Biochemist: The target is the quinol monooxygenase YgiN from Bacteroidota: MKAVKVTYTVAREFAEKNNQNIQAFLEEVKAIGDHGMRYHVFLAEDGKTFTHLSIYNNDASQKRFLALKTFLTFQQQRDENLESEPRIEALNLLHTSHAVFN

The starting nanobody, numbered sequentially along its chain, is: QVQLVESGGGLVQAGGSLRLSCTASGYISSFVRVAWYRQAPGKERELVAAITNSGKINYADSVKGRFTISRDNTKNTVSLQMDSLKPEDTAVYYCNARKLAEGSYNSPSFWGQGTQVTVSS

Computed backbone of the complex, before any changes:
Amino acid sequence: MKAVKVTYTVAREFAEKNNQNIQAFLEEVKAIGDHGMRYHVFLAEDGKTFTHLSIYNNDASQKRFLALKTFLTFQQQRDENLESEPRIEALNLLHTSHAVFN
Amino acid sequence: QVQLVESGGGLVQAGGSLRLSCTASGYISSFVRVAWYRQAPGKERELVAAITNSGKINYADSVKGRFTISRDNTKNTVSLQMDSLKPEDTAVYYCNARKLAEGSYNSPSFWGQGTQVTVSS
Repeated sequence: MKAVKVTYTVAREFAEKNNQNIQAFLEEVKAIGDHGMRYHVFLAEDGKTFTHLSIYNNDASQKRFLALKTFLTFQQQRDENLESEPRIEALNLLHTSHAVFN
Repeated sequence: QVQLVESGGGLVQAGGSLRLSCTASGYISSFVRVAWYRQAPGKERELVAAITNSGKINYADSVKGRFTISRDNTKNTVSLQMDSLKPEDTAVYYCNARKLAEGSYNSPSFWGQGTQVTVSS
């Protein structure tokens, strides 16, 4: 089962808008119902560095997420406000304390 | 294949000026954002200035009022005018150009080879 970790820093004045854009695409994901995703977003102590950790049950769930209009809007606005290039890490899920998917 | 080329680096005394230029093998106007980054020895690469295709401009706090980014689509260049240079501005300066993301976690971005700027006291 694969996970993706994305870390990036935005301009401080954009950080709140970035948070709002993340909320918007996660609300769209929740509205899908059985979306096949686990998605977590973390903010570093500097208030402007974000880490997204995502897990997908299959490639179709991942492709559907990457095509969401709200996610594309998030990407465009984030990319206009970067202070660092995003770092993307593909990870293998090895162990969990609970079932990730039903 | 996109190629970016920086020029205009060199050695200058503190208080002096340099003008960096970045050119692209394709149209520079096709990128959503063009930026200058710099990296001093032993430090992480940091943003200096950026300009978007909509004309939004951002500067690092350390260069505001001293550096000016501009785009000339006729010459297919993005330039960084650097005035009132300080020894702390000594670094390799890189041009970075970014396209719109399509179905991936990251938009494609491209880097030049870098140009050295050295500011002597």

Structural biologist: All structures and changes in binding here are computed predictions, unconfirmed by measurement.

Biochemist: The first trial pairs the binder mutations R33->H and N96->H. R33, in CDR1, packs against target E80 and L82 and hydrogen-bonds to the L82 backbone; N96, in CDR3, grazes target E85. Does the pair favour binding?

Structural biologist: It is predicted to disfavour binding, so the starting design remains the current lead. H33 keeps the hydrogen bond but loses the L82 packing. H96 hydrogen-bonds to E85, while binder W111 loses contact with that residue. Histidine may lack arginine's reach, but either mutation could be responsible.

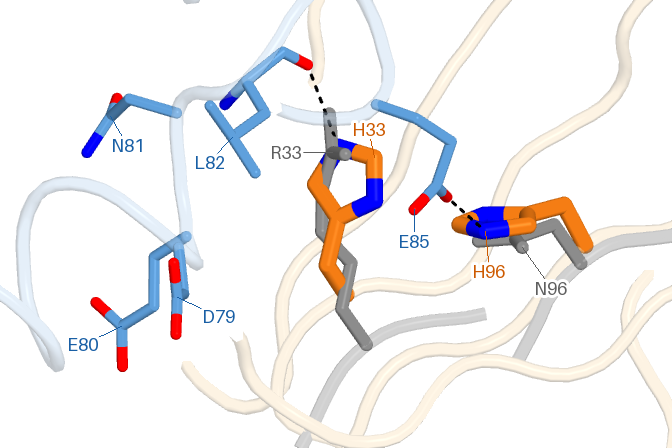
R33->H and N96->H near target E80, L82 and E85, with old side chains gray, new ones orange and target residues blue. Only one of the repeated predictions is pictured each time, with dashes for its possible hydrogen bonds; the text counts only contacts that most of the models share.

Biochemist: N106, in CDR3, rests on target I88. How does N106->T rank against the current lead?

Structural biologist: They look equivalent in the models, so N106 stays. Threonine touches target P86 as well as I88, and the binder's Y105 backbone gains hydrogen bonds to target Q75 and R78, without evident benefit.

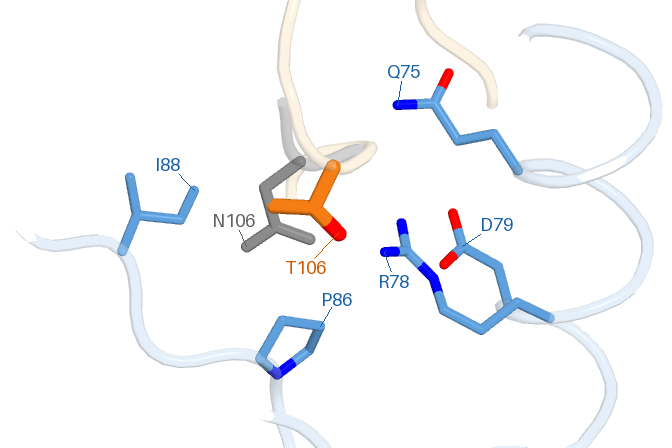
N106->T near target P86 and I88.

Biochemist: L100, also in CDR3, lies against target Q76. Does L100->D compromise recognition?

Structural biologist: No, predicted recognition is about unchanged, and the mutation is not kept. Aspartate finds no steady partner, and binder contacts reshuffle around target E80 and E85. The leucine apparently contributes little.

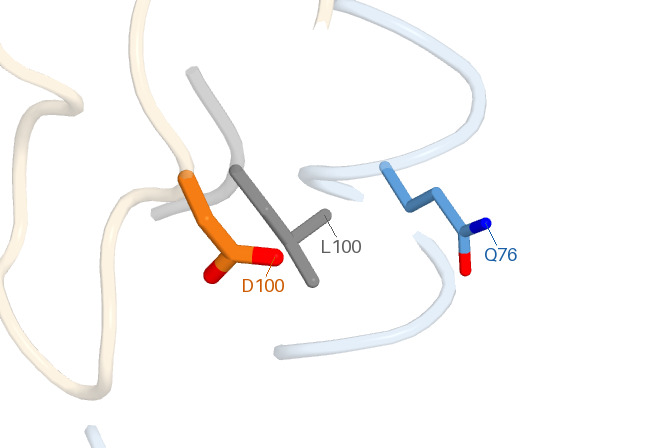
L100->D beside target Q76.

Biochemist: Next come R98->N and Y105->D in CDR3. R98 packs against target D79 and L82 and forms a salt bridge with E85. Y105 nestles among target V4, V6, Y56, Q62, L66 and I88, hydrogen-bonding to Y56. Do they help or hurt?

Structural biologist: They strongly disfavour predicted binding and are dropped. No reliable binding arrangement emerges. Losing a positive charge beside acids, or putting a carboxylate in a largely hydrophobic pocket, could each explain it.

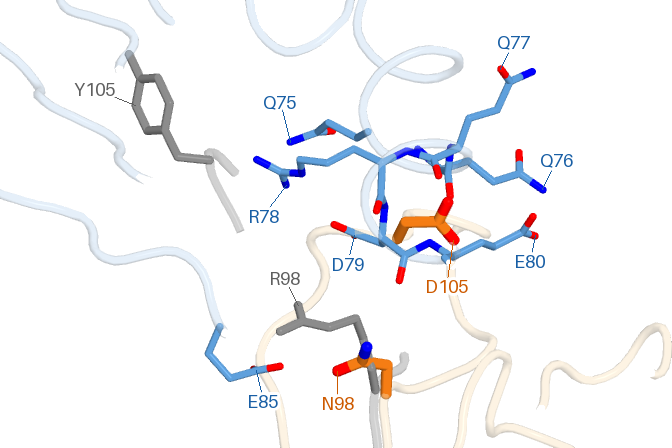
R98->N and Y105->D overlaid on the earlier pose, near target Q75, R78, D79 and E85.

Biochemist: Back to L100 and its contact with target Q76. Which binds more strongly, L100->F or the current lead?

Structural biologist: The variant is predicted to be stronger and becomes the current lead. F100 still lies on Q76, and binder R33 gains a hydrogen bond to the target's E80 backbone. A flat ring may cover the glutamine better than leucine does.

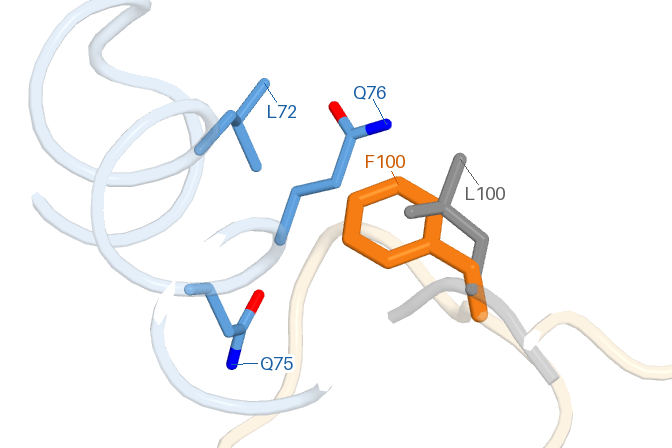
L100->F near target L72, Q75 and Q76.

Biochemist: S104, in CDR3, hydrogen-bonds to target Q75 through its own backbone. Does S104->K impair recognition?

Structural biologist: It looks unaffected in the predictions, so serine stays. Lysine keeps that bond, which needs no particular side chain, though binder R33 loses its bond to target E80.

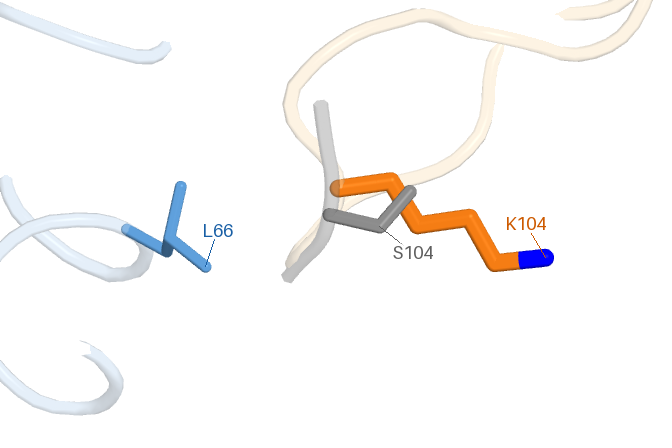
S104->K near target L66.

Biochemist: Does F100->Y, adding a hydroxyl to the ring on target Q76, favour binding?

Structural biologist: It is predicted neither to help nor to hurt, and F100 stays. Tyrosine packs on Q76 too, suggesting the ring is what matters.

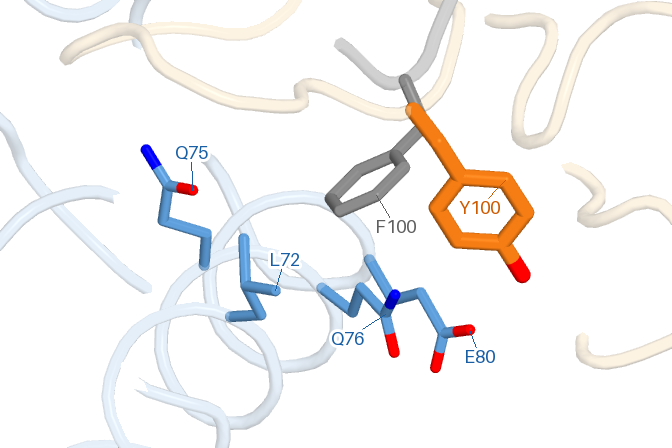
F100->Y near target L72, Q75, Q76 and E80.

Biochemist: N96 brushes target E85, and S104 has its backbone bond to target Q75. How does N96->S with S104->M rank?

Structural biologist: The current lead is predicted to bind far more strongly and stands. The variant has no dependable placement on the target. The earlier contacts don't explain so large a loss, and neither mutation is tested alone.

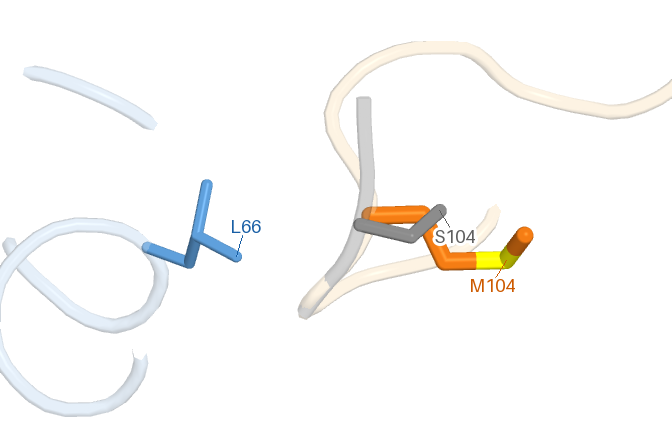
S104->M, one of the paired mutations, near target L66.

Biochemist: G103, in CDR3, only skims target L66. Does G103->D compromise recognition?

Structural biologist: Yes, in the models, so glycine stays. Aspartate barely reaches target L66 and A67, while binder Y105 loses contact with target I88 and R33 loses its E80 bond. Glycine's flexibility may help the loop seat Y105.

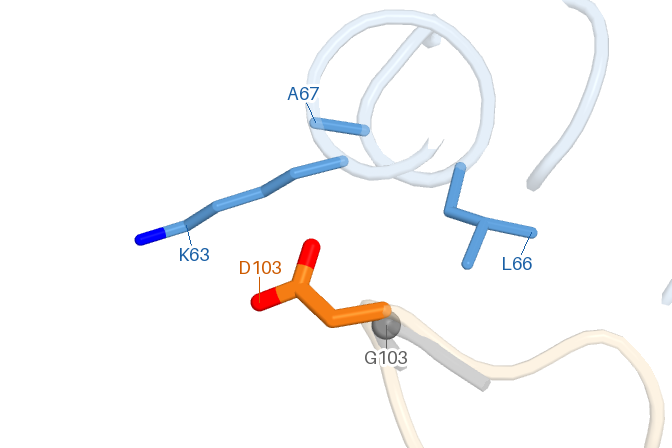
G103->D near target K63, L66 and A67.

Biochemist: In the current lead, R98 forms salt bridges with target D79 and E85, and CDR3's E102 rests on target L72. What do R98->F and E102->Y do to binding?

Structural biologist: They are predicted to weaken it greatly, leaving no credible pose, and are discarded. Phenylalanine cannot form salt bridges, though E102->Y may share the blame.

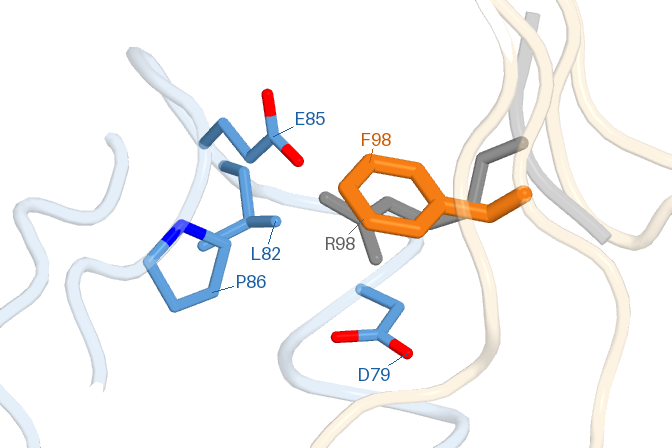
R98->F, one of the paired mutations, near target D79, L82 and E85.

Biochemist: How does R98->D alone rank, replacing the partner of target D79 and E85?

Structural biologist: Far below the current lead in predicted binding, so it is dropped. The complex cannot be modelled with confidence. An acid there would probably repel both target carboxylates.

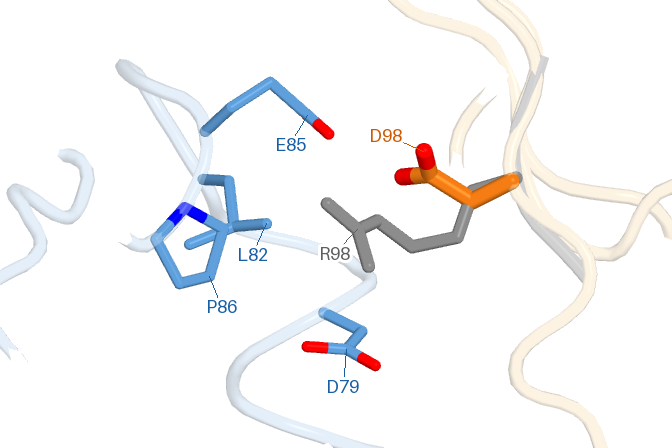
R98->D overlaid on the earlier pose, near target D79, L82 and E85.

Biochemist: And R98->L, uncharged beside those same target acids? Does recognition suffer?

Structural biologist: Yes, severely in the prediction, again without a trustworthy pose, so arginine stays. Since a neutral residue also fares badly, repulsion cannot be the whole explanation. The salt bridges themselves seem necessary.

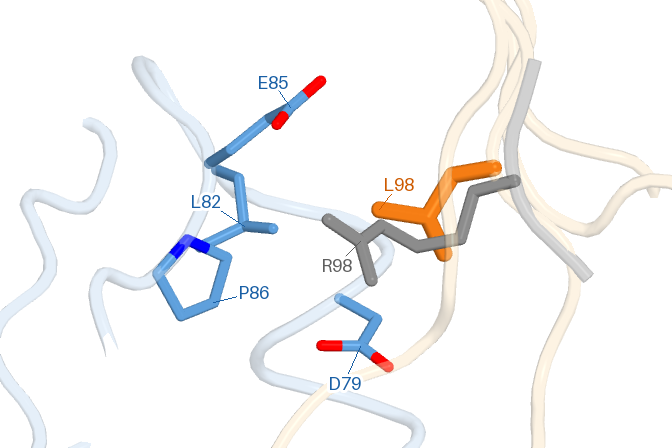
R98->L near target D79, L82 and E85.

Biochemist: K56, in CDR2, hydrogen-bonds to target N81. Does K56->E favour binding?

Structural biologist: It disfavours predicted binding and is not kept. The N81 bond disappears, as does binder R33's bond to target E80. The new glutamate lies close to E80, so like charges probably repel.

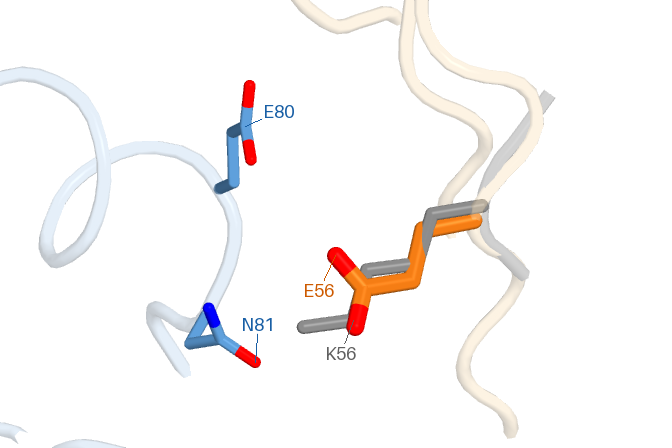
K56->E near target E80 and N81.

Biochemist: N58, also in CDR2, has only glancing contact with target E13, E80 and N81. How does N58->L compare?

Structural biologist: The variant appears stronger in the models and becomes the current lead. Leucine packs against target A11 and N81. Binder R33 gains a hydrogen bond to the target's D79 backbone but stops packing on E80, and framework Y37 bonds to target E85. A nonpolar side chain seems to fill space that asparagine used poorly.

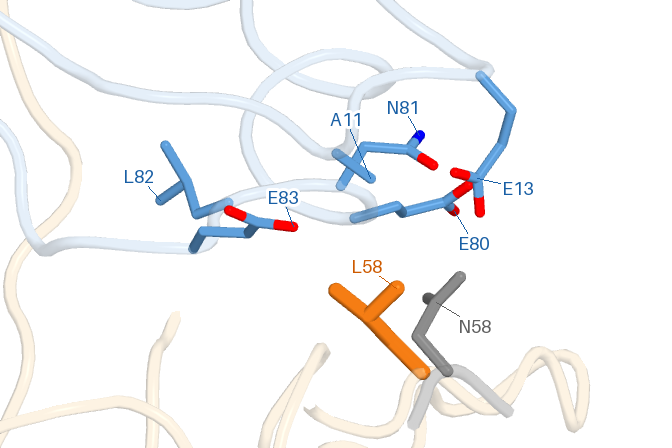
N58->L near target A11, E13, E80 and N81.

Biochemist: Does S104->G, at the residue whose backbone holds target Q75, compromise recognition?

Structural biologist: No, predicted recognition is much the same, and serine stays. Glycine preserves the bond. Binder F100 and E102 lose packing around target L72 and Q76, perhaps offset by V32, R33 and R98 gaining it on target E80 and L82.

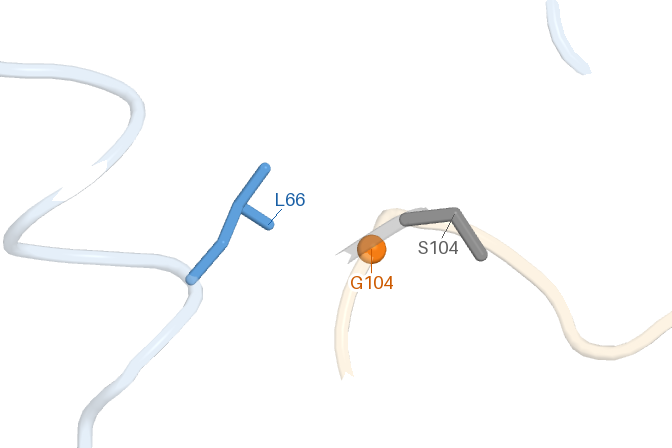
S104->G near target L66.

Biochemist: R33 now hydrogen-bonds to the target backbone at D79 and L82 and packs against L82. Does R33->G help or hurt?

Structural biologist: It is predicted to hurt greatly, with no convincing pose, and is dropped. Glycine has no side chain to supply those interactions, which suggests R33 is an anchor.

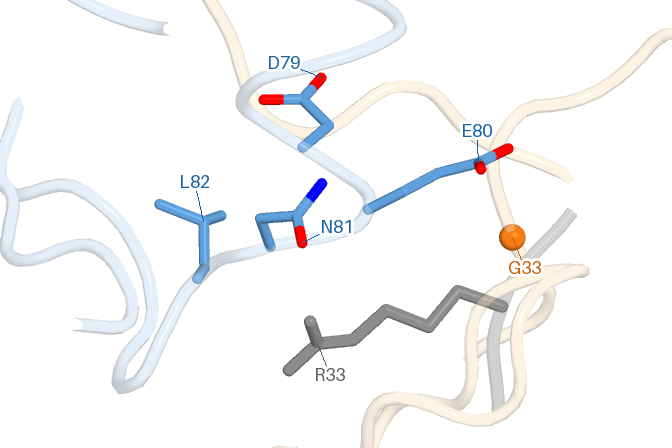
R33->G near target D79, E80, N81 and L82.

Biochemist: A101, in CDR3, just brushes target Q75. Where does A101->W rank?

Structural biologist: The current lead is predicted to be far stronger and stands. The variant finds no settled position. Alanine's faint contact doesn't explain that, but a bulky, rigid ring might crowd the target helix or distort the loop.

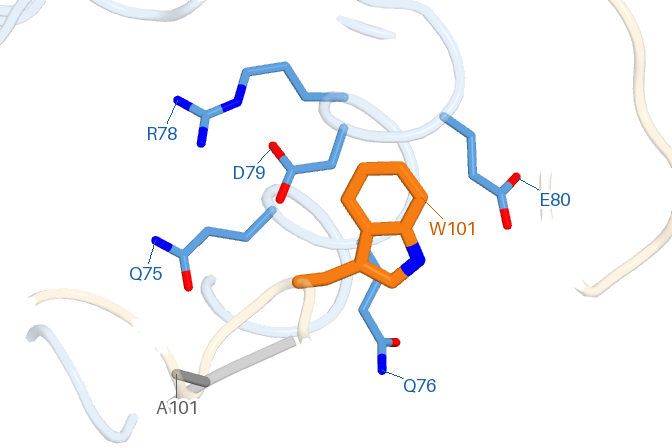
A101->W overlaid on the earlier pose, near target Q75, Q76 and D79.

Biochemist: Now V32->L with A101->R. V32, in CDR1, has no steady target contact, and A101 grazes target Q75. Is recognition compromised?

Structural biologist: No, predicted recognition improves, and both mutations enter the current lead. L32 reaches target Q76, D79 and E80, while R101 still only grazes Q75. Binder R33, R98 and F100 gain packing, although the R33 bond to target D79 and the Y37 bond to target E85 go. Leucine's extra reach is a plausible cause, but the pair cannot be separated. Position 101 evidently can hold a long, flexible side chain.

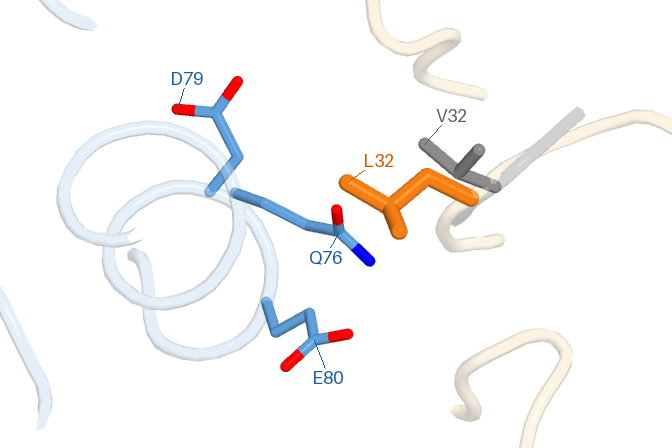
V32->L, one of the paired mutations, near target Q76, D79 and E80.

Biochemist: Y105 fills its pocket, hydrogen-bonding to target Y56 and Q62 and, through its backbone, to Q75 and R78. S107, also in CDR3, skims target D79. Do Y105->T and S107->E favour binding?

Structural biologist: They strongly disfavour it in the prediction and are dropped. Neither new residue holds a steady contact, the binder shifts, and L32 loses its packing. Threonine is probably too short for the pocket, and glutamate may be repelled by D79; either could contribute.

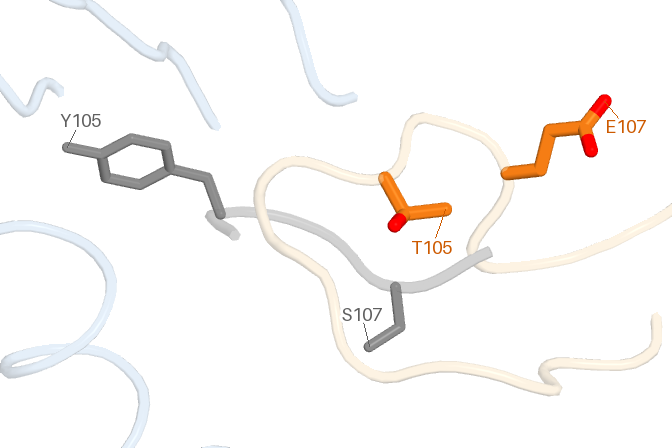
Y105->T and S107->E, with the earlier binder laid onto the new pose and no target residue close enough to draw.

Biochemist: Which design comes out best overall?

Structural biologist: The one carrying V32->L, N58->L, L100->F and A101->R. It is predicted to bind far better than the start, with a confidently modelled interface. Its sequence is: QVQLVESGGGLVQAGGSLRLSCTASGYISSFLRVAWYRQAPGKERELVAAITNSGKILYADSVKGRFTISRDNTKNTVSLQMDSLKPEDTAVYYCNARKFREGSYNSPSFWGQGTQVTVSS

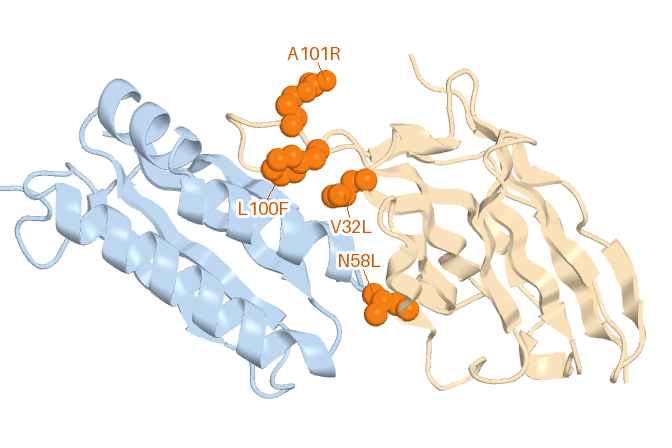
The whole final complex, with the target pale blue, the binder pale orange and side chains that differ from the start as orange spheres.

Biochemist: What does this target want from a binder?

Structural biologist: The predictions favour long, positively charged side chains facing the target's acidic stretch from D79 to E85: R98 for salt bridges to D79 and E85, and R33 for backbone hydrogen bonds and packing at E80 and L82. They also favour Y105 in the pocket around target V4, V6, Y56 and L66, although it is only ever replaced alongside another mutation.

Around those anchors, they favour an aromatic ring at binder position 100 against target Q76, leucine at 58 against target N81, and leucine at 32 together with arginine at 101. Position 104 accepts serine, lysine or glycine, and 106 asparagine or threonine. They argue against removing either anchoring arginine, placing acids at 56, 98 or 103, or putting tryptophan at 101.